Engineer: The target is a macro domain-containing protein from Bacillota, with this sequence: MDIRFTNDNIFDVNAESIVYFTDNTLIGEKSNELIENAGERILETIQKLNGCPTGEVKIIPGYNLKQNYVFLSVLPEKIENKVEIELFKSLFNKLFILAEEYKISSFAIDVLYMQTIYGDNYIRLLNNIVRSTDMKYNDYTIYMSKEIN

The starting design is a 73-residue minibinder: MSEERLRALEREARESLIFLFRMAEQIFEEGSKERIYRILHEDLVEELGLSEEAFERIFREALREVEEERRRR

Co-folded model of the target and the binder:
């Protein structure tokens, strides 16, 4: 696995996909930036999904984004116990299974967002992403974005 | 714990620390080494039973490796 750090905003990263964190309705305030960057058609696609449970991930086209795909990812609001850590790990396992189906091998992830949400626990969570069994055997490129906008 | 399982745990610990120290150079503010120590000590020593001596050794070795990589660049 190839890990790259960038100061670029996640929408400016030259990757095949973006891992976008949002709420379980998929259409709340957390999705506004995605819709603004991807264009109005992505909203219709998102609405047809009828939400996404916590710990789940759904894949959609990127529309006007540089990235071809968006992984709509609904993280737990807090990670304070083993159940919540397992939800987090399960989400990324599902994400990489989908990535294999769509032949996606590069991803942009907003690391500063994770730090904002989870505090110091984000260290444990990033380590879990990198140390997952699927990622050990795949030649994936992950761009870790630390730009705040 | 078997010797083979202990070796696997020590390898996992080393790889985790190397990754996190590489990250600390790019993302973390001052005090990142202390936060990495605390969090991995909880996960590896307190939860998984790695000895204090092994953790301390692996921590220093991983930090040294990352520092040597930086000097070669």
């Amino acid at each position: 696995m190839d890990i790259r750090f960038t100061n670029d905003n996640i929408f400016d990263v030259n990757a095949e996909s973006i891992v976008y964190f949002t709420d379980n309705t998929l259409i709340g305030e957390k999705s506004n930036e995605l819709i603004e960057n991807a264009g109005e058609r992505i909203l219709e696609t998102i609405q047809k999904l009828n939400g996404c449970p916590t710990g789940e991930v759904k894949i959609i086209p990127g529309y006007n984004l540089k990235q071809n795909y968006v992984f709509l990812s609904v993280l737990p609001e807090k990670i304070e116990n083993k159940v919540e850590i397992e939800l987090f790990k399960s989400l990324f396992n599902k994400l990489f299974i989908l990535a294999e189906e769509y032949k996606i091998s590069s991803f942009a992830i907003d690391v500063l967002y994770m730090q904002t949400i989870y505090g110091d626990n984000y260290i444990r969570l990033l380590n879990n992403i990198v140390r997952s069994t699927d990622m050990k055997y795949n030649d994936y490129t992950i761009y870790m974005s630390k730009e705040i906008n | 714990m078997s010797e083979e399982r202990l070796r696997a745990l020590e390898r996992e610990a080393r790889e985790s620390l190397i990754f996190l120290f590489r990250m600390a150079e790019q993302i973390f503010e001052e005090g990142s080494k202390e936060r990495i120590y605390r969090i991995l000590h909880e996960d590896l020593v307190e939860e998984l039973g790695l000895s204090e001596e092994a953790f301390e050794r692996i921590f220093r070795e991983a930090l040294r490796e990352v520092e040597e990589e930086r000097r070669r660049r």

How does it sit?

Analyst: All structures and binding effects here are predictions from modelled interfaces, not measurements. The binder's first helix lays Phe19, Leu20, Met23 and Ile27 against a largely hydrophobic patch spanning a target helix and neighboring strands. Its second helix faces the target's Asp120, Ile123 and Arg124, with salt bridges around the edges.

Engineer: The first candidate makes the binder edits Glu12→Thr, Leu20→Met and Ile39→Val. Glu12 pairs with target Arg131 and Lys136, Leu20 touches Ile123 and Asn127, and Ile39 touches Asp120, Ile123 and Arg124. What's the likely effect?

Analyst: Likely a large loss in binding. No reliable pose emerges. Lost charge pairing or altered packing could be responsible, but the edits can't be separated.

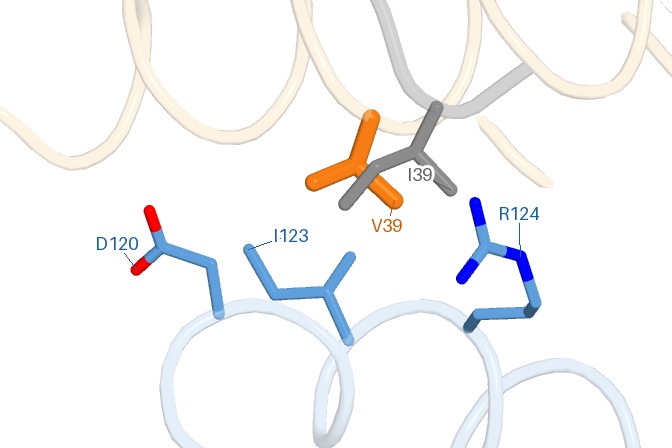
Ile39→Val beside target Asp120, Ile123 and Arg124, with the old side chain gray, the new one orange and target residues blue. Only one of the repeated predictions is pictured each time, with dashes for its possible hydrogen bonds; the text goes by what most predictions agree on, which may be fewer bonds.

Engineer: Next come Phe19→Leu, Phe28→Lys and Asp43→Phe. Phe19 rests on target Ile3, Leu126, Asn127, Val130 and Met144, loop residue Phe28 has no consistent contact, and Asp43 pairs with Arg124. Is binding raised, lowered or preserved?

Analyst: Lowered sharply, in the prediction, with no dependable placement. The edits shrink a central side chain and remove a salt-bridging charge, and either might matter.

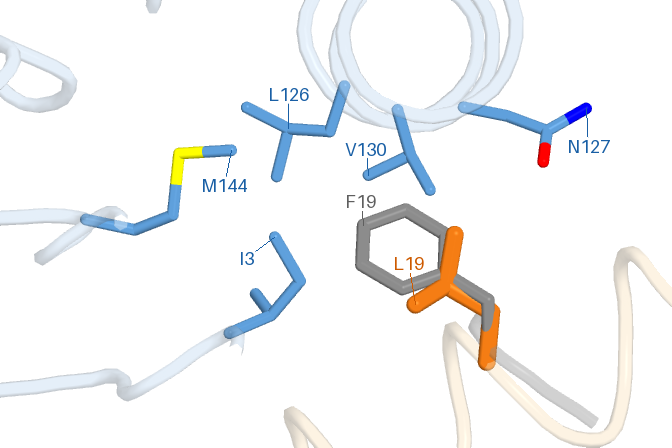
Phe19→Leu among target Ile3, Leu126, Asn127, Val130 and Met144.

Engineer: Ser16 hydrogen-bonds to target Asn127, Arg38 pairs with Asp120, and Ile39 packs nearby. Would you classify Ser16→Gln, Arg38→His and Ile39→Gln as affinity-enhancing, affinity-reducing or neutral?

Analyst: Predicted to be strongly affinity-reducing. The binding mode is uncertain. Histidine is usually uncharged, and glutamine may suit neither serine's space nor isoleucine's packing role.

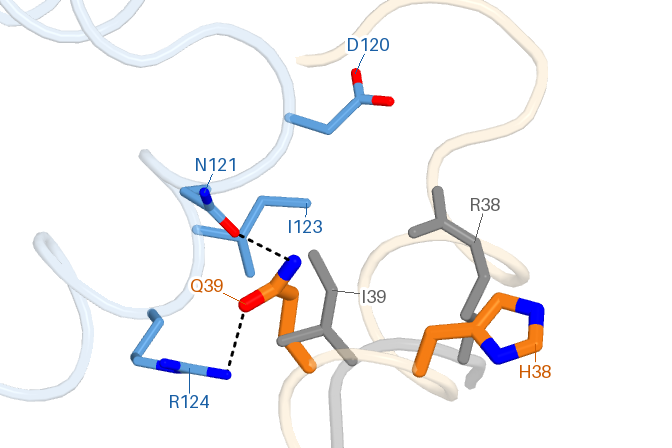
Ile39→Gln and Arg38→His near target Asp120, Asn121, Ile123 and Arg124.

Engineer: What's the likely effect of Glu12→Ala alone, at the salt bridges to target Arg131 and Lys136?

Analyst: Likely a large loss, with no trustworthy pose. Alanine can't pair with either residue, which suggests that this acidic side chain helps position the first helix.

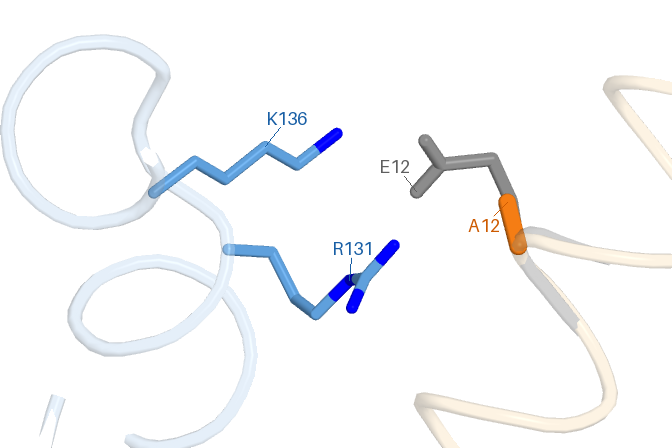
Glu12→Ala, laid onto the earlier design's pose, with target Arg131 and Lys136.

Engineer: Do Ser16→Asp, Phe19→Trp and Met23→His raise, lower or preserve binding? Ser16 bonds to target Asn127, Phe19 covers the hydrophobic patch, and Met23 touches Phe5, Tyr122 and Leu126.

Analyst: They're predicted to lower it greatly, and the placement is unresolved. Added charge, bulk and polarity may all sit poorly on this greasy surface.

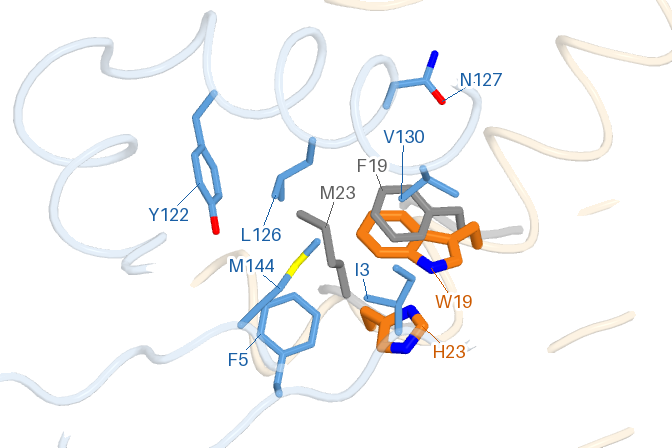
Phe19→Trp and Met23→His with target Ile3, Phe5, Tyr122, Leu126, Asn127, Val130 and Met144.

Engineer: How would you classify Ile39→Tyr, where isoleucine lies against target Asp120, Ile123 and Arg124?

Analyst: Strongly affinity-reducing, by prediction, with no convincing pose. The ring may be too large here. Valine and glutamine also appear in weaker-predicted candidates, though alongside other edits.

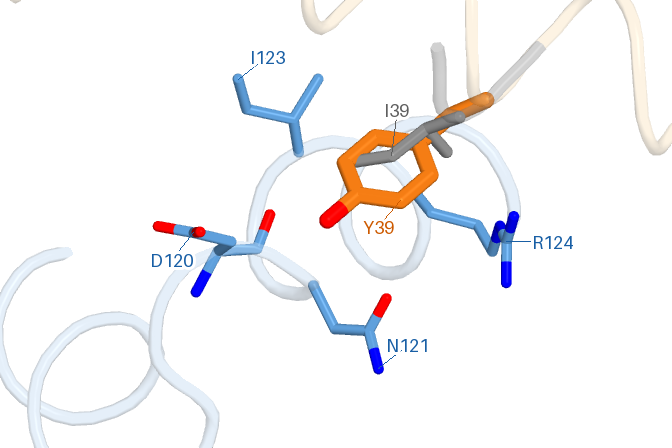
Ile39→Tyr beside target Asp120, Asn121, Ile123 and Arg124.

Engineer: What's the likely effect of Ser16→Met, at the hydrogen bond to target Asn127?

Analyst: Likely a large loss, without a settled pose. Methionine lacks the hydroxyl and, like the glutamine and aspartate earlier, is bigger than serine. I infer that a small polar side chain fits best.

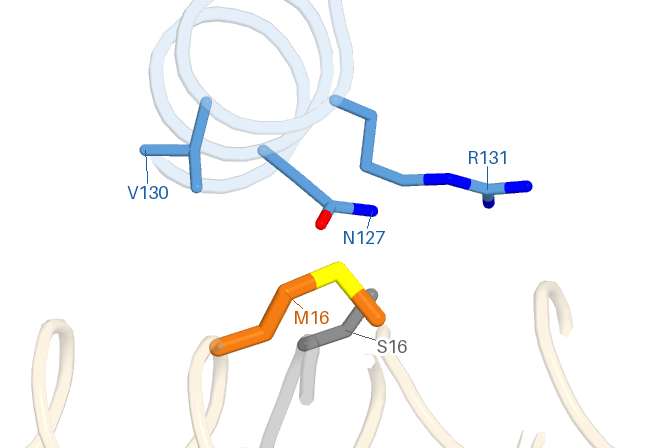
Ser16→Met near target Asn127, Val130 and Arg131.

Engineer: Ile27 touches target Tyr122 and Lys146, while Arg35 and Arg38 both pair with Asp120. Do Ile27→Arg, Arg35→Leu and Arg38→Leu raise, lower or preserve binding?

Analyst: They lower predicted binding sharply, leaving the pose in doubt. Asp120 loses its positive partners and a positive charge arrives near Lys146. Either could hurt.

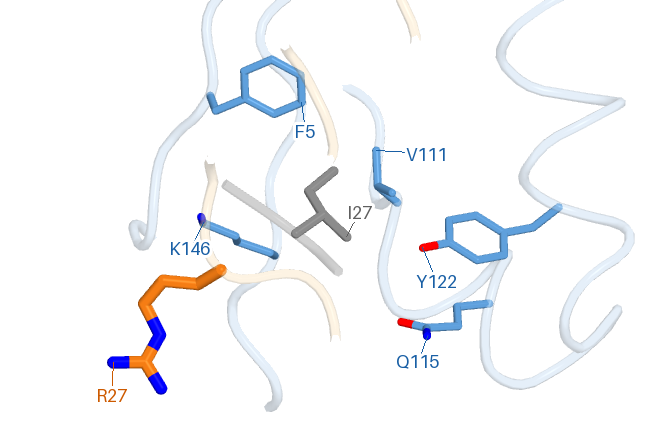
Ile27→Arg, laid onto the earlier design's pose, with target Phe5, Val111, Gln115, Tyr122 and Lys146.

Engineer: Asp43 packs against target Arg124 and forms a salt bridge with it. How does Asp43→Asn classify?

Analyst: As strongly affinity-reducing in the model, with no reliable placement. Asparagine keeps roughly the same shape, so the missing charge is the likely cause.

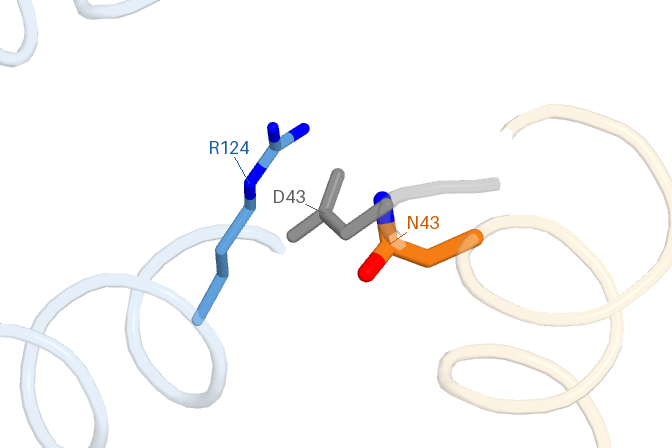
Asp43→Asn beside target Arg124.

Engineer: What's the likely effect of Arg35→Lys? The arginine both packs and pairs with target Asp120.

Analyst: Likely a gain in binding, so this becomes the best design so far and Lys35 carries forward. Lysine keeps both interactions, while the binder's Glu29 now sits near the like-charged Asp120. These contacts don't explain the gain.

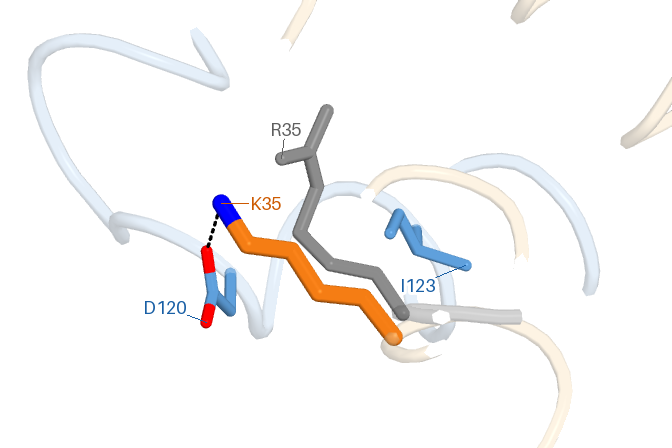
Arg35→Lys with target Asp120 and Ile123.

Engineer: On that design, do Phe19→Tyr, Lys35→Arg and Asp43→Glu raise, lower or preserve binding? Phe19 touches target Ile3, Asn127, Val130 and Met144, Lys35 pairs with Asp120, and Asp43 with Arg124.

Analyst: They're expected to lower it greatly, and no dependable pose appears. Besides undoing the lysine edit, they add a hydroxyl at the hydrophobic patch and lengthen an acid, either of which might spoil the fit.

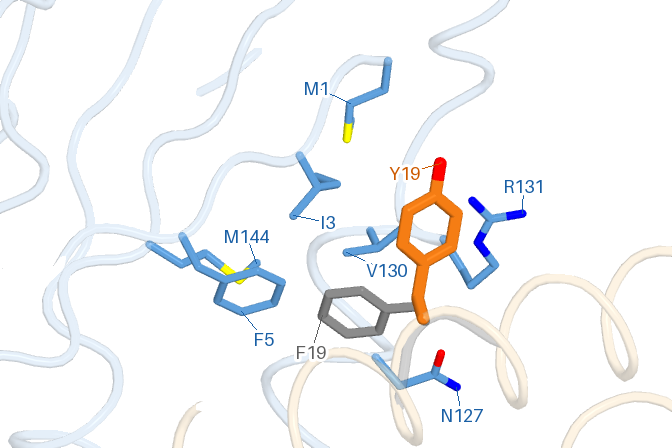
Phe19→Tyr, laid onto the earlier design's pose, with target Met1, Ile3, Phe5, Asn127, Val130, Arg131 and Met144.

Engineer: Classify Glu12→Asp, Gln26→Phe and Lys35→Asp. Here Glu12 pairs with target Arg131, Gln26 rests on Phe5, and Lys35 pairs with Asp120.

Analyst: Predicted to be strongly affinity-reducing, with an uncertain binding mode. An acid facing Asp120 could turn attraction into repulsion, though the other edits may contribute.

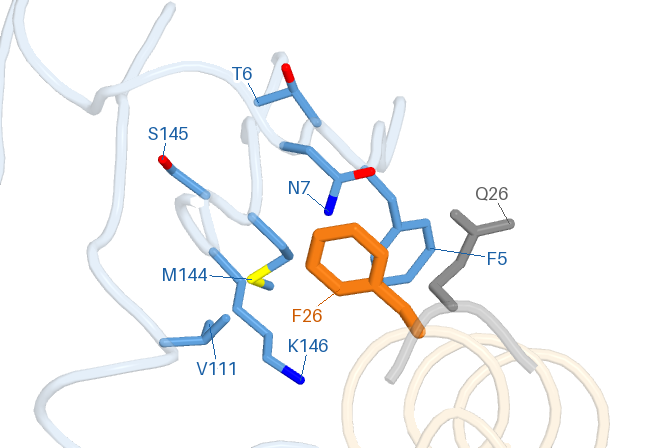
Gln26→Phe with target Phe5, Thr6, Asn7, Val111, Met144, Ser145 and Lys146.

Engineer: Glu29, in the binder's loop, hydrogen-bonds to target Gln115 and Tyr122, packs against Tyr122 and lies near Asp120. What's the likely effect of Glu29→Tyr?

Analyst: Likely a large loss. Tyrosine makes no lasting target contact. Glutamate's bonds and packing apparently outweigh any repulsion from Asp120.

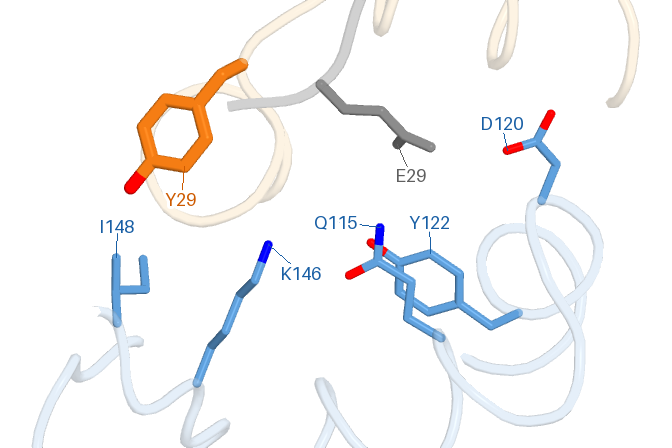
Glu29→Tyr near target Gln115, Asp120, Tyr122, Lys146 and Ile148.

Engineer: Do Ile18→Leu, Ile27→Phe and Ser32→Ala raise, lower or preserve binding? Ile27 touches target Lys146, and the other two have no consistent contact.

Analyst: They raise predicted binding greatly, and all three carry forward in the new best design so far. Phe27 reaches target Phe5, Val111 and Met144 as well as Lys146, while Leu18 and Ala32 stay off the interface. The binder's Glu29 leaves Asp120 for a salt bridge with Lys146, Phe19 gains packing on Phe5, and Glu12 on Arg131. The new ring plausibly fills out the hydrophobic patch, but no candidate isolates it.

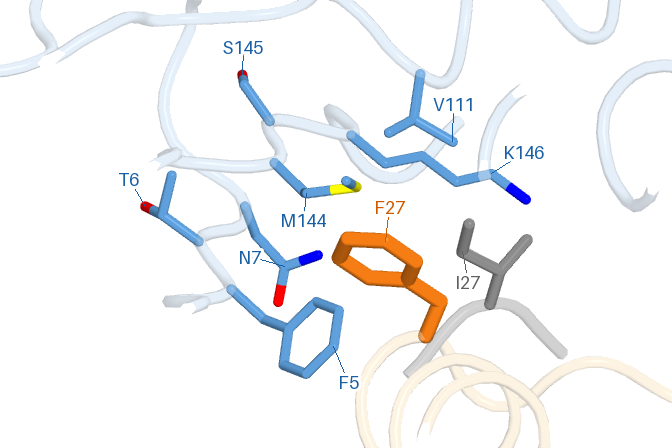
Ile27→Phe with target Phe5, Thr6, Asn7, Val111, Met144, Ser145 and Lys146.

Engineer: Glu15 packs and pairs with target Arg131. How does Glu15→Asn classify?

Analyst: About neutral in the prediction, and it isn't kept. Asparagine only grazes Arg131, while the binder's Arg22 gains contact with target Phe5. This salt bridge seems dispensable, perhaps because Glu12 also serves Arg131.

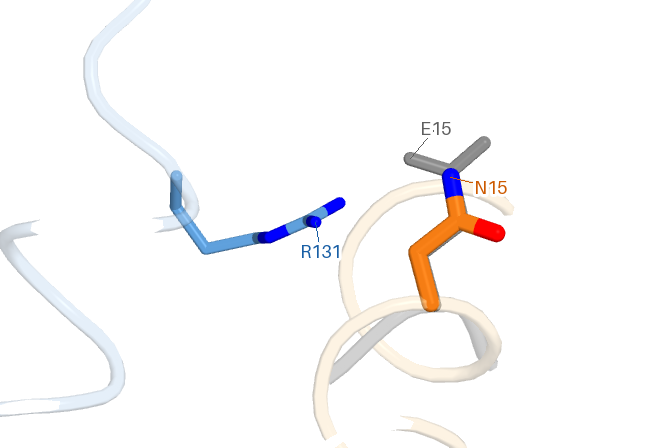
Glu15→Asn beside target Arg131.

Engineer: What's the likely effect of Gly31→Asn, Ile39→Val and Leu40→Phe? Loop residue Gly31 has no regular contact, Ile39 touches target Ile123 and Arg124, and Leu40 brushes Asn127.

Analyst: Likely a large loss. Val39 keeps Arg124 but loses Ile123, Phe40 rests on Asn127, and Asn31 stays clear. The binder's Glu12 also stops packing on Arg131. Lost coverage of Ile123 may contribute, as may replacing a flexible loop glycine.

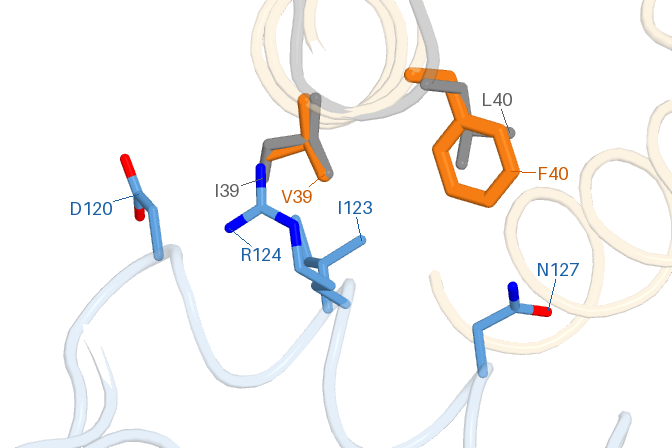
Ile39→Val and Leu40→Phe with target Asp120, Ile123, Arg124 and Asn127.

Engineer: Phe19 now touches target Ile3, Phe5, Leu126, Asn127, Val130 and Met144. Does Phe19→Met raise, lower or preserve binding?

Analyst: It's predicted to roughly preserve it, so Phe19 stays. Methionine keeps all but Leu126 and Met144, while the binder's Glu15 and Leu20 lose packing on Arg131 and Asn127, respectively. A long, flexible hydrophobic chain apparently can stand in for the ring.

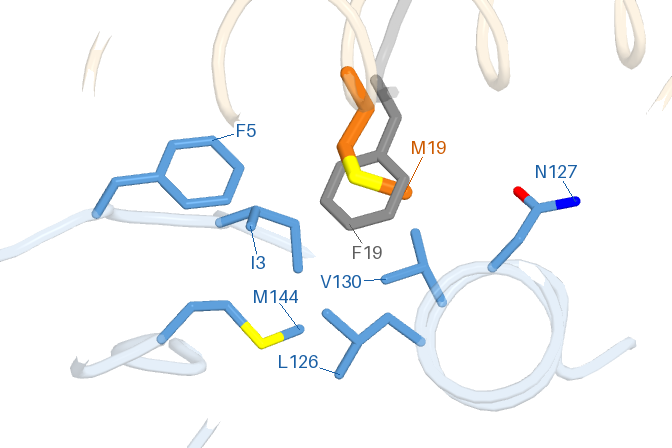
Phe19→Met among target Ile3, Phe5, Leu126, Asn127, Val130 and Met144.

Engineer: Classify Ile36→Val, Leu40→Phe and Ser51→Asp. Ile36 rests on target Ile123, Leu40 brushes Asn127, and loop residue Ser51 has no regular contact.

Analyst: Strongly affinity-reducing, as modelled. Val36 loses Ile123, Phe40 only skims Asn127, and Asp51 stays clear. The binder's Lys35 picks up Ile123, and Glu12 loses packing on Arg131. Shortening another isoleucine may be costly, but both candidates that thin the packing on Ile123 here also carry Phe40, so the cause is open.

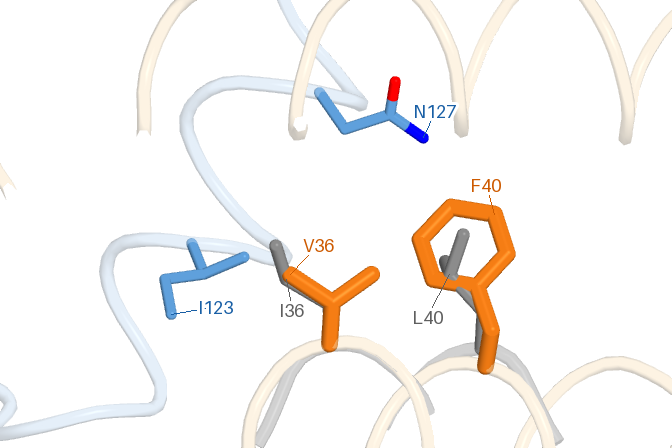
Ile36→Val and Leu40→Phe with target Ile123 and Asn127.

Engineer: What's the likely effect of Phe19→Ala, where the ring spans the target patch from Ile3 and Phe5 to Val130 and Met144?

Analyst: Likely a large loss. Alanine just reaches Val130. The binder's Met23 gains Val130 and Lys35 gains Ile123, but Glu29 returns near Asp120 and Glu12 loses packing on Arg131. Given methionine's result, this position seems to need hydrophobic reach more than aromaticity.

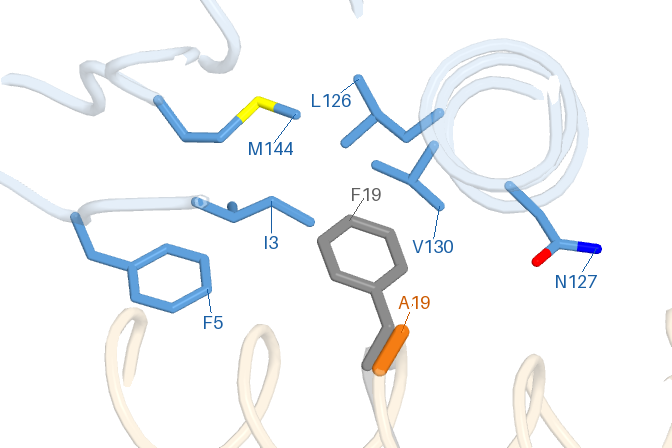
Phe19→Ala among target Ile3, Phe5, Leu126, Asn127, Val130 and Met144.

Engineer: Which design is best overall?

Analyst: The one carrying Ile18→Leu, Ile27→Phe, Ser32→Ala and Arg35→Lys. It is predicted to bind far better than the start, with a confidently modelled interface: MSEERLRALEREARESLLFLFRMAEQFFEEGAKEKIYRILHEDLVEELGLSEEAFERIFREALREVEEERRRR

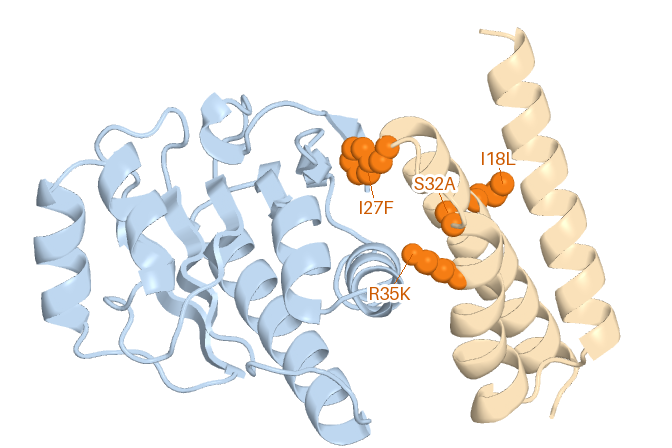
The final complex, with the target pale blue, the binder pale orange and side chains that differ from the start as orange spheres.

Engineer: What does this target want from a binder?

Analyst: The predictions favor broad hydrophobic cover of the target's Ile3, Phe5, Val111, Leu126, Val130 and Met144. The binder supplies that through phenylalanine or methionine at 19, together with Met23 and Phe27, though Phe27's benefit is seen only with its companion edits. Leu20, Ile36 and Ile39 cover target Ile123, and small, polar Ser16 meets Asn127.

Around that core, they favor matched charges: Glu12 facing target Arg131, Asp43 facing Arg124, Glu29 near Lys146, and lysine over arginine at 35, facing Asp120. Glu15 looks more forgiving. They disfavor neutralizing binder positions 12 or 43, truncating 19 to alanine, and placing methionine at 16 or tyrosine at 29 or 39.